Researcher: Which surface does this 94-residue minibinder cover on the ISLre2 family transposase from Ligilactobacillus salivarius?

The target sequence is: MIDQMERKLVNLAFSSKTNIEFEEKMTEIIYQEISKVVSRVFEEIDNQLVTNTKAKGYEIERRDNRIIQFLFGDVEFSRRLYKKGKSSLYALDDYLGFEARVRYSQQ

The starting binder is: SEDDEIIRSAARVAARLAEAAAELFRREGNVSEADIRFLARLFAFVAVSFVFRRVRRRGGFGGSRRRERRLRRRAFRAARRVARNILRKKLRNS

Modeller: Its first two helices cover a largely hydrophobic patch, including the target's helical Val38, Val41 and Phe42, strand residue Phe70 and loop residue Phe72. Around it lie the target's N-terminus, its charged Arg40 and Glu44, and the stretch from Tyr95 to Glu99. Every structure and binding change here is computed, and none is confirmed by measurement.

Researcher: Does R16S+L17N+E28D tend to improve or spoil binding?

Modeller: It is predicted to spoil it badly, leaving no reliable binding mode. In the starting helix 1, Arg16 hydrogen-bonds to target Tyr95, Leu17 rests on target Val41 and Phe42, and Glu28 pairs with target Arg40. Shorter or more polar replacements could weaken all three.

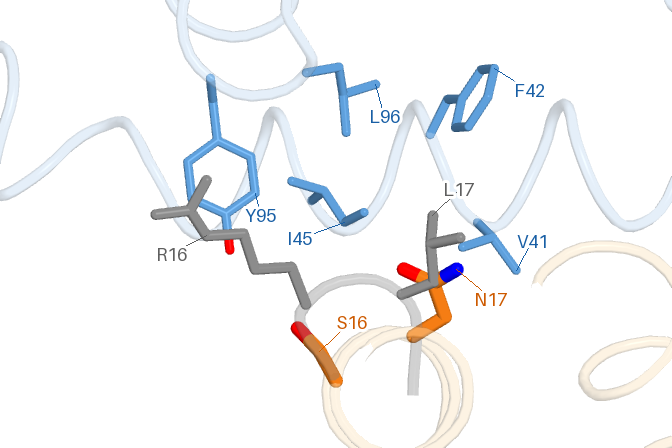
L17N and R16S near target Val41, Phe42 and Tyr95, with old side chains gray, new ones orange and target residues blue. Only one of the repeated predictions is pictured each time, with dashes for its possible hydrogen bonds; the discussion ignores those that don't recur across predictions.

Researcher: Is binding diminished in E28P+A34R+L39I?

Modeller: Yes, greatly, in the prediction, and placement becomes uncertain. Proline removes the binder's salt bridge to target Arg40 and may distort helix 1. The helix 2 swaps alter Ala34, which grazes target Ile2, and Leu39, which contacts target Met1. Their effects cannot be separated.

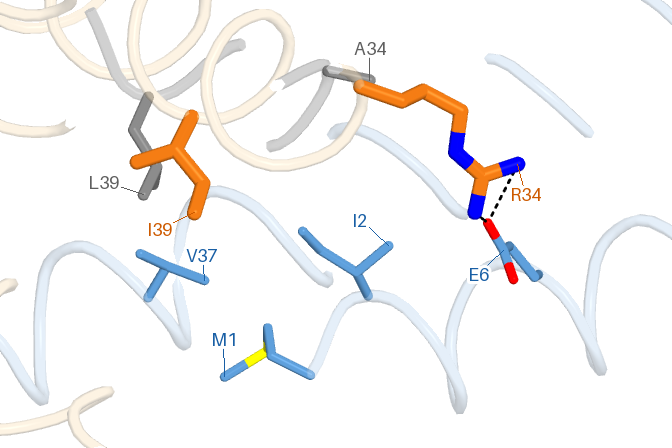
L39I and A34R near target Met1, Ile2 and Glu6.

Researcher: Judge L17V+F25M+R53K: does binding drop?

Modeller: Yes, predicted binding drops steeply, with no dependable structure. Valine may not reach target Val41 and Phe42 as Leu17 does. The binder's Phe25 only skims the target, while its Arg53 bonds to the backbone of target Gln69. No single cause stands out.

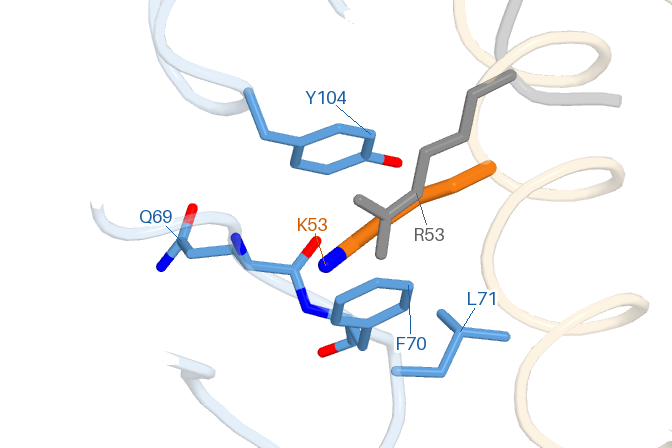
R53K beside target Gln69 and Tyr104.

Researcher: Does L42Y compromise recognition?

Modeller: Yes, recognition is predicted to suffer severely. The binder's Leu42, in helix 2, nestles against target Ile34, Val37 and Val38. The variant cannot be placed with confidence, suggesting that a large ring with a hydroxyl does not fit this greasy site.

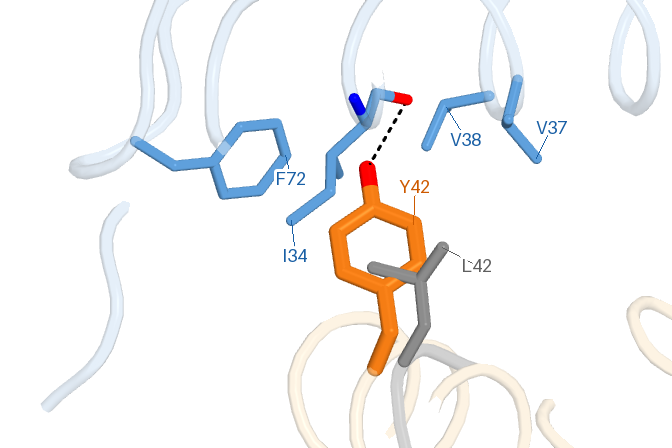
L42Y among target Ile34, Val37, Val38 and Phe72.

Researcher: If R53Y were built, would it beat the current lead, still the starting design?

Modeller: Probably not; it is predicted to fall short. Tyrosine keeps the contact with target Tyr104 and adds target Glu99, but loses the bond to target Gln69. Further away, the binder's Arg16 loses one bond to target Tyr95, while its Arg27 gains a salt bridge. These mixed changes do not clearly explain the decline.

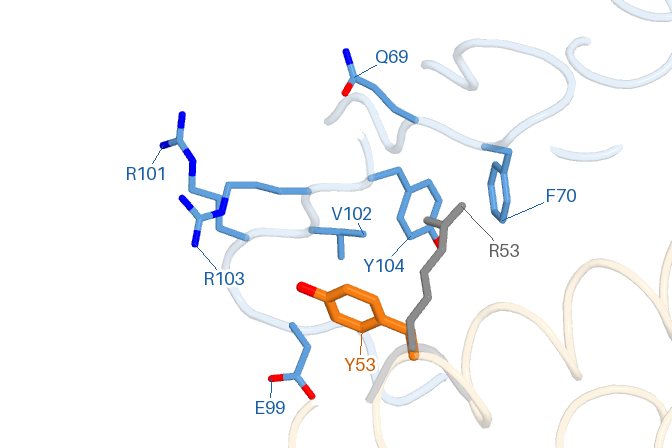
R53Y near target Gln69, Glu99 and Tyr104.

Researcher: Does R16K help or hurt?

Modeller: It is predicted to help, and it becomes the current lead. Lysine gives up one hydrogen bond to target Tyr95 but keeps the one to its backbone, and also lies against target Leu96. Its slim chain may fit this edge better. The binder's Arg27 also pairs with target Glu44.

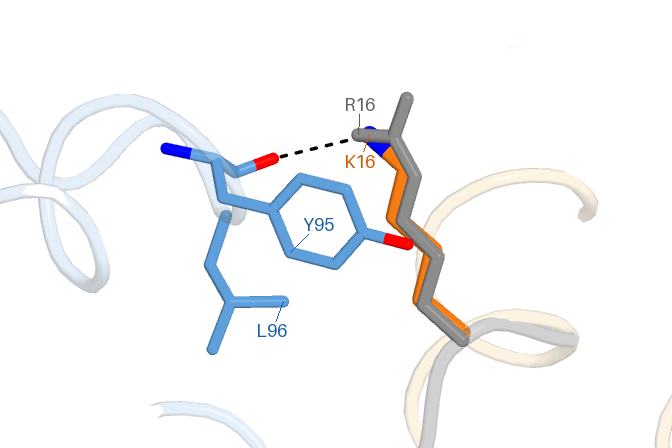
R16K beside target Tyr95 and Leu96.

Researcher: Is binding diminished in D35Y+F38Q+F43P?

Modeller: Yes, sharply by prediction, with no trustworthy complex. In the lead's helix 2, Asp35 bonds to the backbone of target Ile2, Phe38 covers target Met1, Ile2 and Ile34, and Phe43 meets target Val41. The swaps plausibly sacrifice a hydrogen bond, hydrophobic cover and helix stability together.

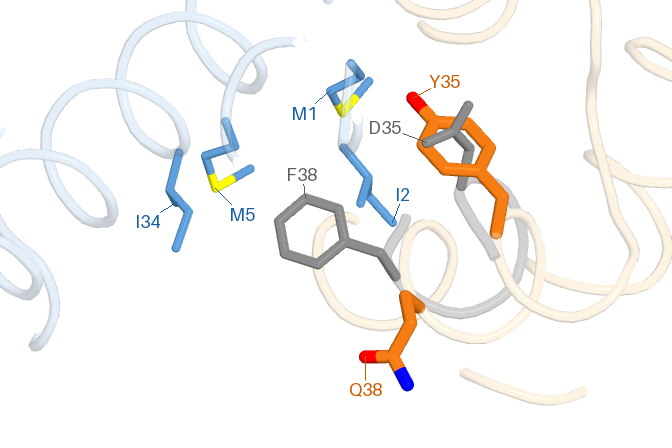
F38Q and D35Y, overlaid on the earlier pose, near target Met1, Ile2 and Ile34.

Researcher: Judge A20Y+A21W+R57H: does binding drop?

Modeller: Yes, computed binding plunges, and no convincing arrangement emerges. The binder's Ala20 sits against target Glu44 and Ile45, and Ala21 brushes target Val41, so two large rings probably crowd helix 1 away. Histidine is also a poor substitute in Arg57's salt bridge to target Glu99.

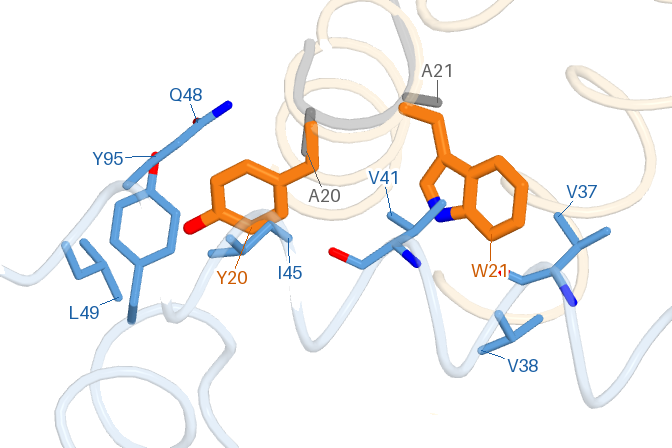
A20Y and A21W, overlaid on the earlier pose, near target Val41, Ile45 and Gln48.

Researcher: Does F25I+R27K+L42V compromise recognition?

Modeller: Yes, modelled recognition weakens. The binder's Ile25 loses target Met1, and Lys27 lacks arginine's salt bridge to target Glu44. Val42 keeps target Ile34 but loses Val37, Val38 and Phe72, as though too short for the site. Any of these could contribute.

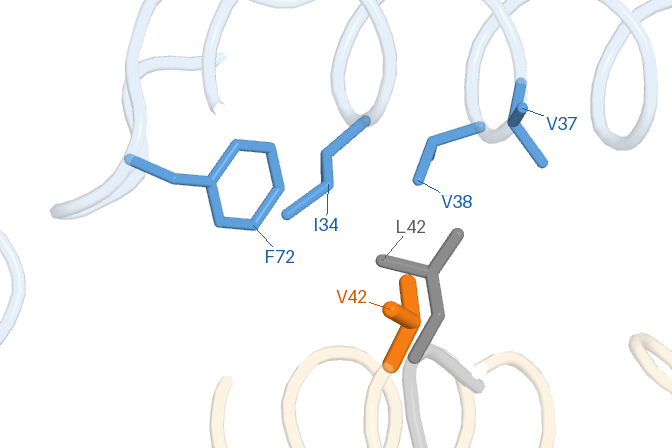
L42V facing target Ile34, Val37, Val38 and Phe72.

Researcher: Would K16R+E28S+F45H beat the current lead?

Modeller: Probably not; predicted binding is weaker. Restoring the binder's Arg16 forfeits target Leu96, consistent with the earlier preference for lysine. The salt bridges to target Arg40 and Glu44 also disappear. The binder's His45 still meets target Leu71 and Phe72, though it is more polar than phenylalanine.

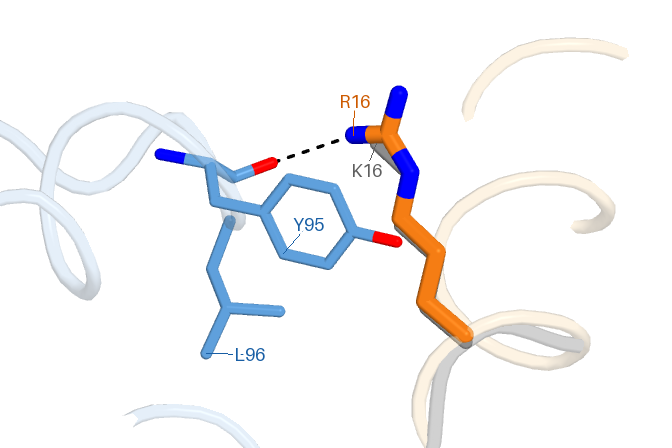
K16R beside target Tyr95 and Leu96.

Researcher: Does R54K tend to improve or spoil binding?

Modeller: Neither, according to the prediction, so the lead stands. At this helix 2 position, lysine retains the positive charge and the contact with target Glu99. It adds a bond to the backbone of target Gly97, without evident benefit.

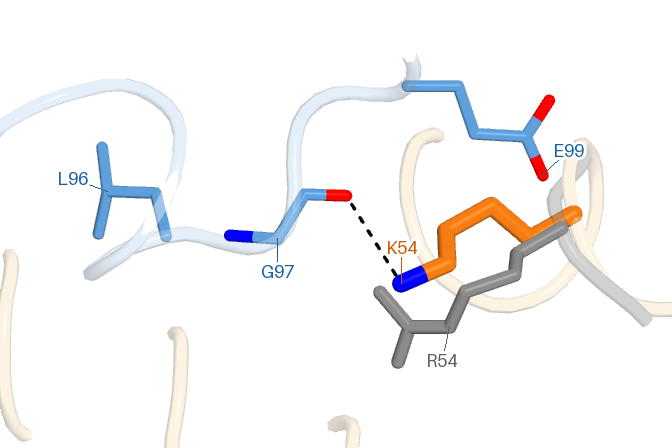
R54K near target Gly97 and Glu99.

Researcher: Is binding diminished in A20S?

Modeller: Yes, it is predicted to diminish. Serine keeps target Ile45, loses target Glu44 and gains a hydrogen bond to target Gln48. That bond may not repay the cost of putting a hydroxyl against a hydrophobic side chain, and serine favors helices less than alanine does.

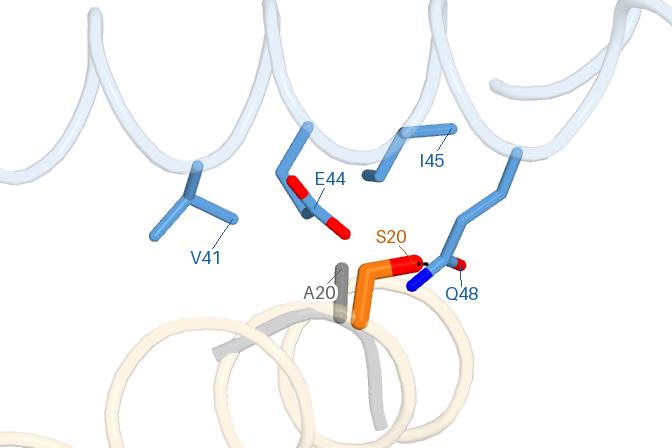
A20S near target Glu44, Ile45 and Gln48.

Researcher: Judge F25H+R53Q+R57E: does binding drop?

Modeller: Yes, it is predicted to fall a long way, with no credible docking. Glutamate at binder position 57 could turn attraction to target Glu99 into repulsion. The other swaps alter the residues meeting target Met1 and Gln69, so charge reversal is only a suspect.

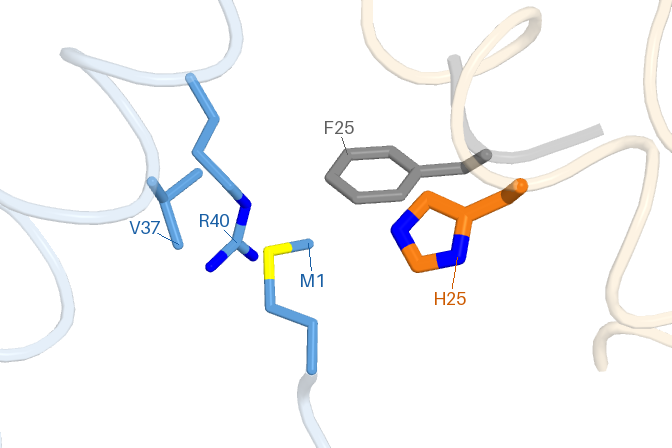
F25H near target Met1, Val37 and Arg40.

Researcher: Does R53S compromise recognition?

Modeller: No, predicted recognition is about unchanged, and the lead stays. Serine loses the bond to target Gln69 and touches target Tyr104. That bond therefore seems dispensable, and its loss alone is unlikely to explain the result with R53Y.

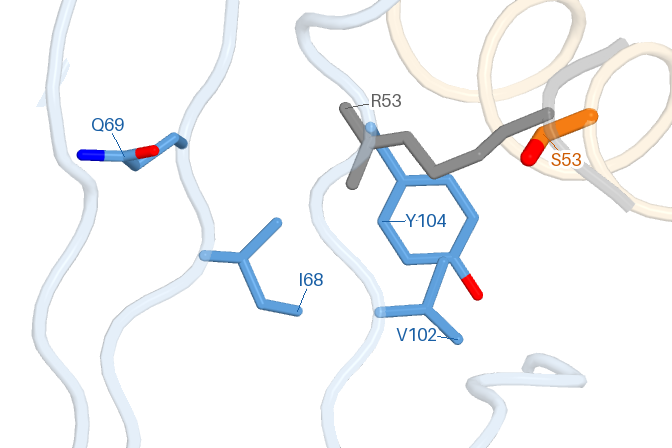
R53S near target Gln69 and Tyr104.

Researcher: Would K16G+A34S+L42M beat the current lead?

Modeller: Probably not; it is predicted to trail far behind, without a reliable placement. Glycine removes the binder side chain lying on target Tyr95 and Leu96 and may loosen helix 1. Methionine reshapes the residue facing target Val37 and Val38, while serine replaces a marginal contact with target Ile2.

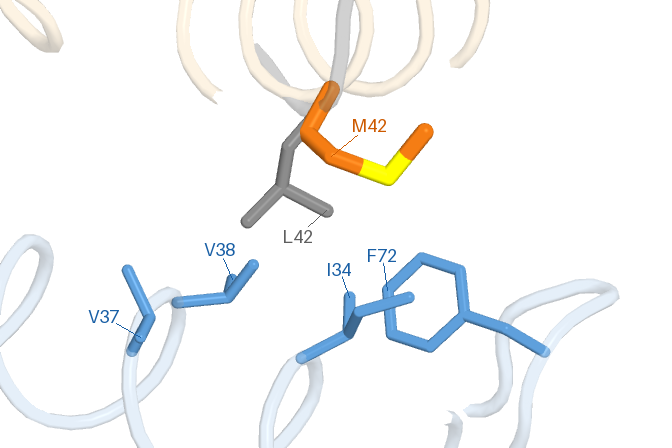
L42M among target Ile34, Val37, Val38 and Phe72.

Researcher: Does F25Y+A34R+S49H help or hurt?

Modeller: It helps in the prediction, and all three swaps enter the lead. The binder's Tyr25 keeps target Met1, and His49 keeps target Phe70. Where alanine hardly reached the target, Arg34 forms salt bridges with target Asp3 and Glu6. That charge match is a plausible contributor, though not isolated. It also suggests that A34R was not the main problem in its earlier round.

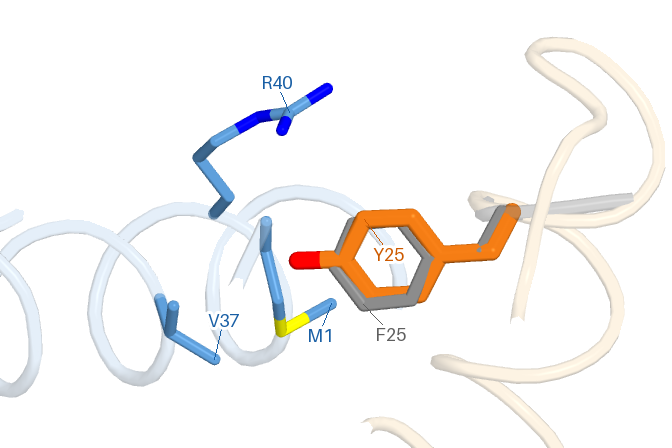
F25Y near target Met1, Val37 and Arg40.

Researcher: Is binding diminished in K16V+E23Q+F43H?

Modeller: Yes, heavily in the model, and the binding mode is unresolved. Valine cannot make the binder's side-chain bond to target Tyr95, and histidine puts a polar ring against target Val41. The binder's Glu23 has only glancing contacts, so the other two swaps seem likelier causes.

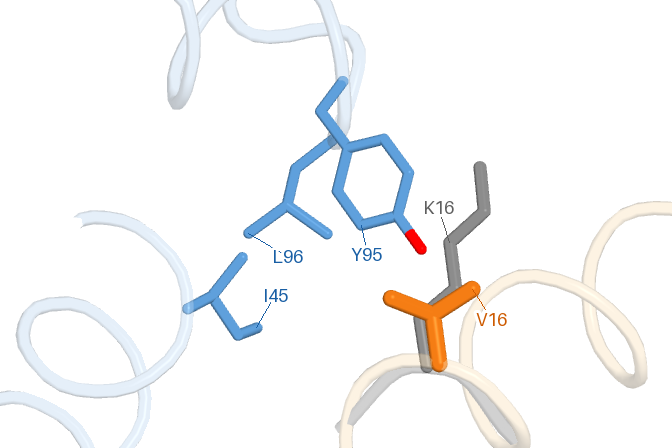
K16V, overlaid on the earlier pose, near target Tyr95 and Leu96.

Researcher: Judge E23D+F50L+K90Q: does binding drop?

Modeller: No, predicted binding climbs, making this the current lead. The binder's Asp23 gains a hydrogen bond to target Gln48, despite a like charge nearby at target Glu44. Its Leu50 keeps target Phe98 but loses Phe42, Ile68 and Phe70, and its Gln90, in helix 3, has no lasting contact. Meanwhile the binder's His49 and Arg54 gain bonds to the backbone of target Gln69 and Gly97. A smaller residue may let helix 2 settle, but no swap can be credited alone.

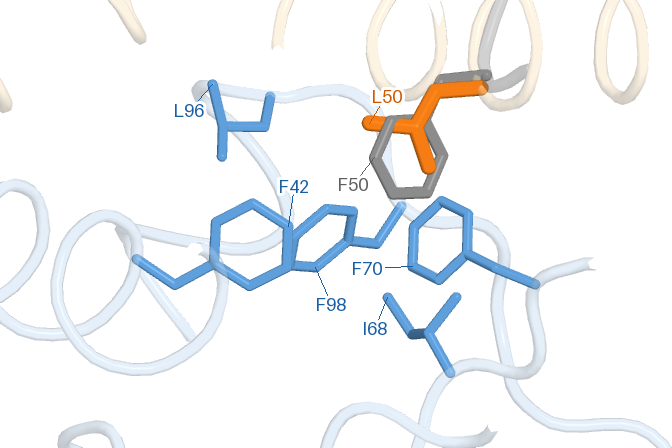
F50L near target Phe42, Ile68, Phe70 and Phe98.

Researcher: Does N30G+R41A+R54K compromise recognition?

Modeller: No, predicted recognition holds about level, and the swaps are not kept. Binder positions 30, in a loop, and 41, in helix 2, make no persistent target contact before or after. Lys54 only grazes target Gly97 and Glu99, where arginine made hydrogen bonds, again suggesting a tolerant position.

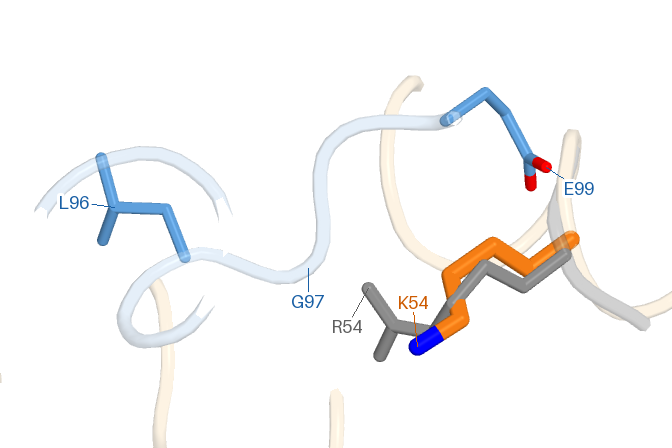
R54K near target Leu96, Gly97 and Glu99.

Researcher: Which design comes out best overall?

Modeller: The one carrying R16K+E23D+F25Y+A34R+S49H+F50L+K90Q. It is predicted to bind far better than the start, with a confidently modelled interface.

Its sequence is: SEDDEIIRSAARVAAKLAEAAADLYRREGNVSERDIRFLARLFAFVAVHLVFRRVRRRGGFGGSRRRERRLRRRAFRAARRVARNILRKQLRNS

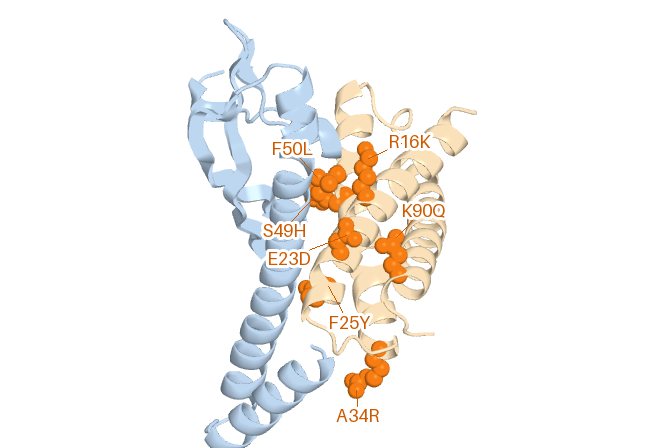
The final complex, with the target pale blue, the binder pale orange and changed side chains as orange spheres.

Researcher: What does this target want from a binder?

Modeller: The predictions favor a closely fitted hydrophobic center. Single swaps support leucine at binder position 42 against target Ile34, Val37 and Val38, alanine at 20 against target Ile45, and lysine at 16 beside target Tyr95 and Leu96. The binder's Leu17, Phe38, Phe43, Phe45, Val46 and Leu50 supply further nonpolar cover.

Around the rim, with less direct evidence, they favor complementary charges: the binder's Arg27 for target Glu44, Glu28 for target Arg40, Arg34 for target Asp3 and Glu6, and Arg57 for target Glu99. Binder position 53 accepts serine, and 54 accepts lysine.

They disfavor tyrosine at binder positions 42 and 53 and serine at 20. Combined swaps also caution against large rings at 20 and 21, helical prolines, polar residues in the center and an acid facing target Glu99.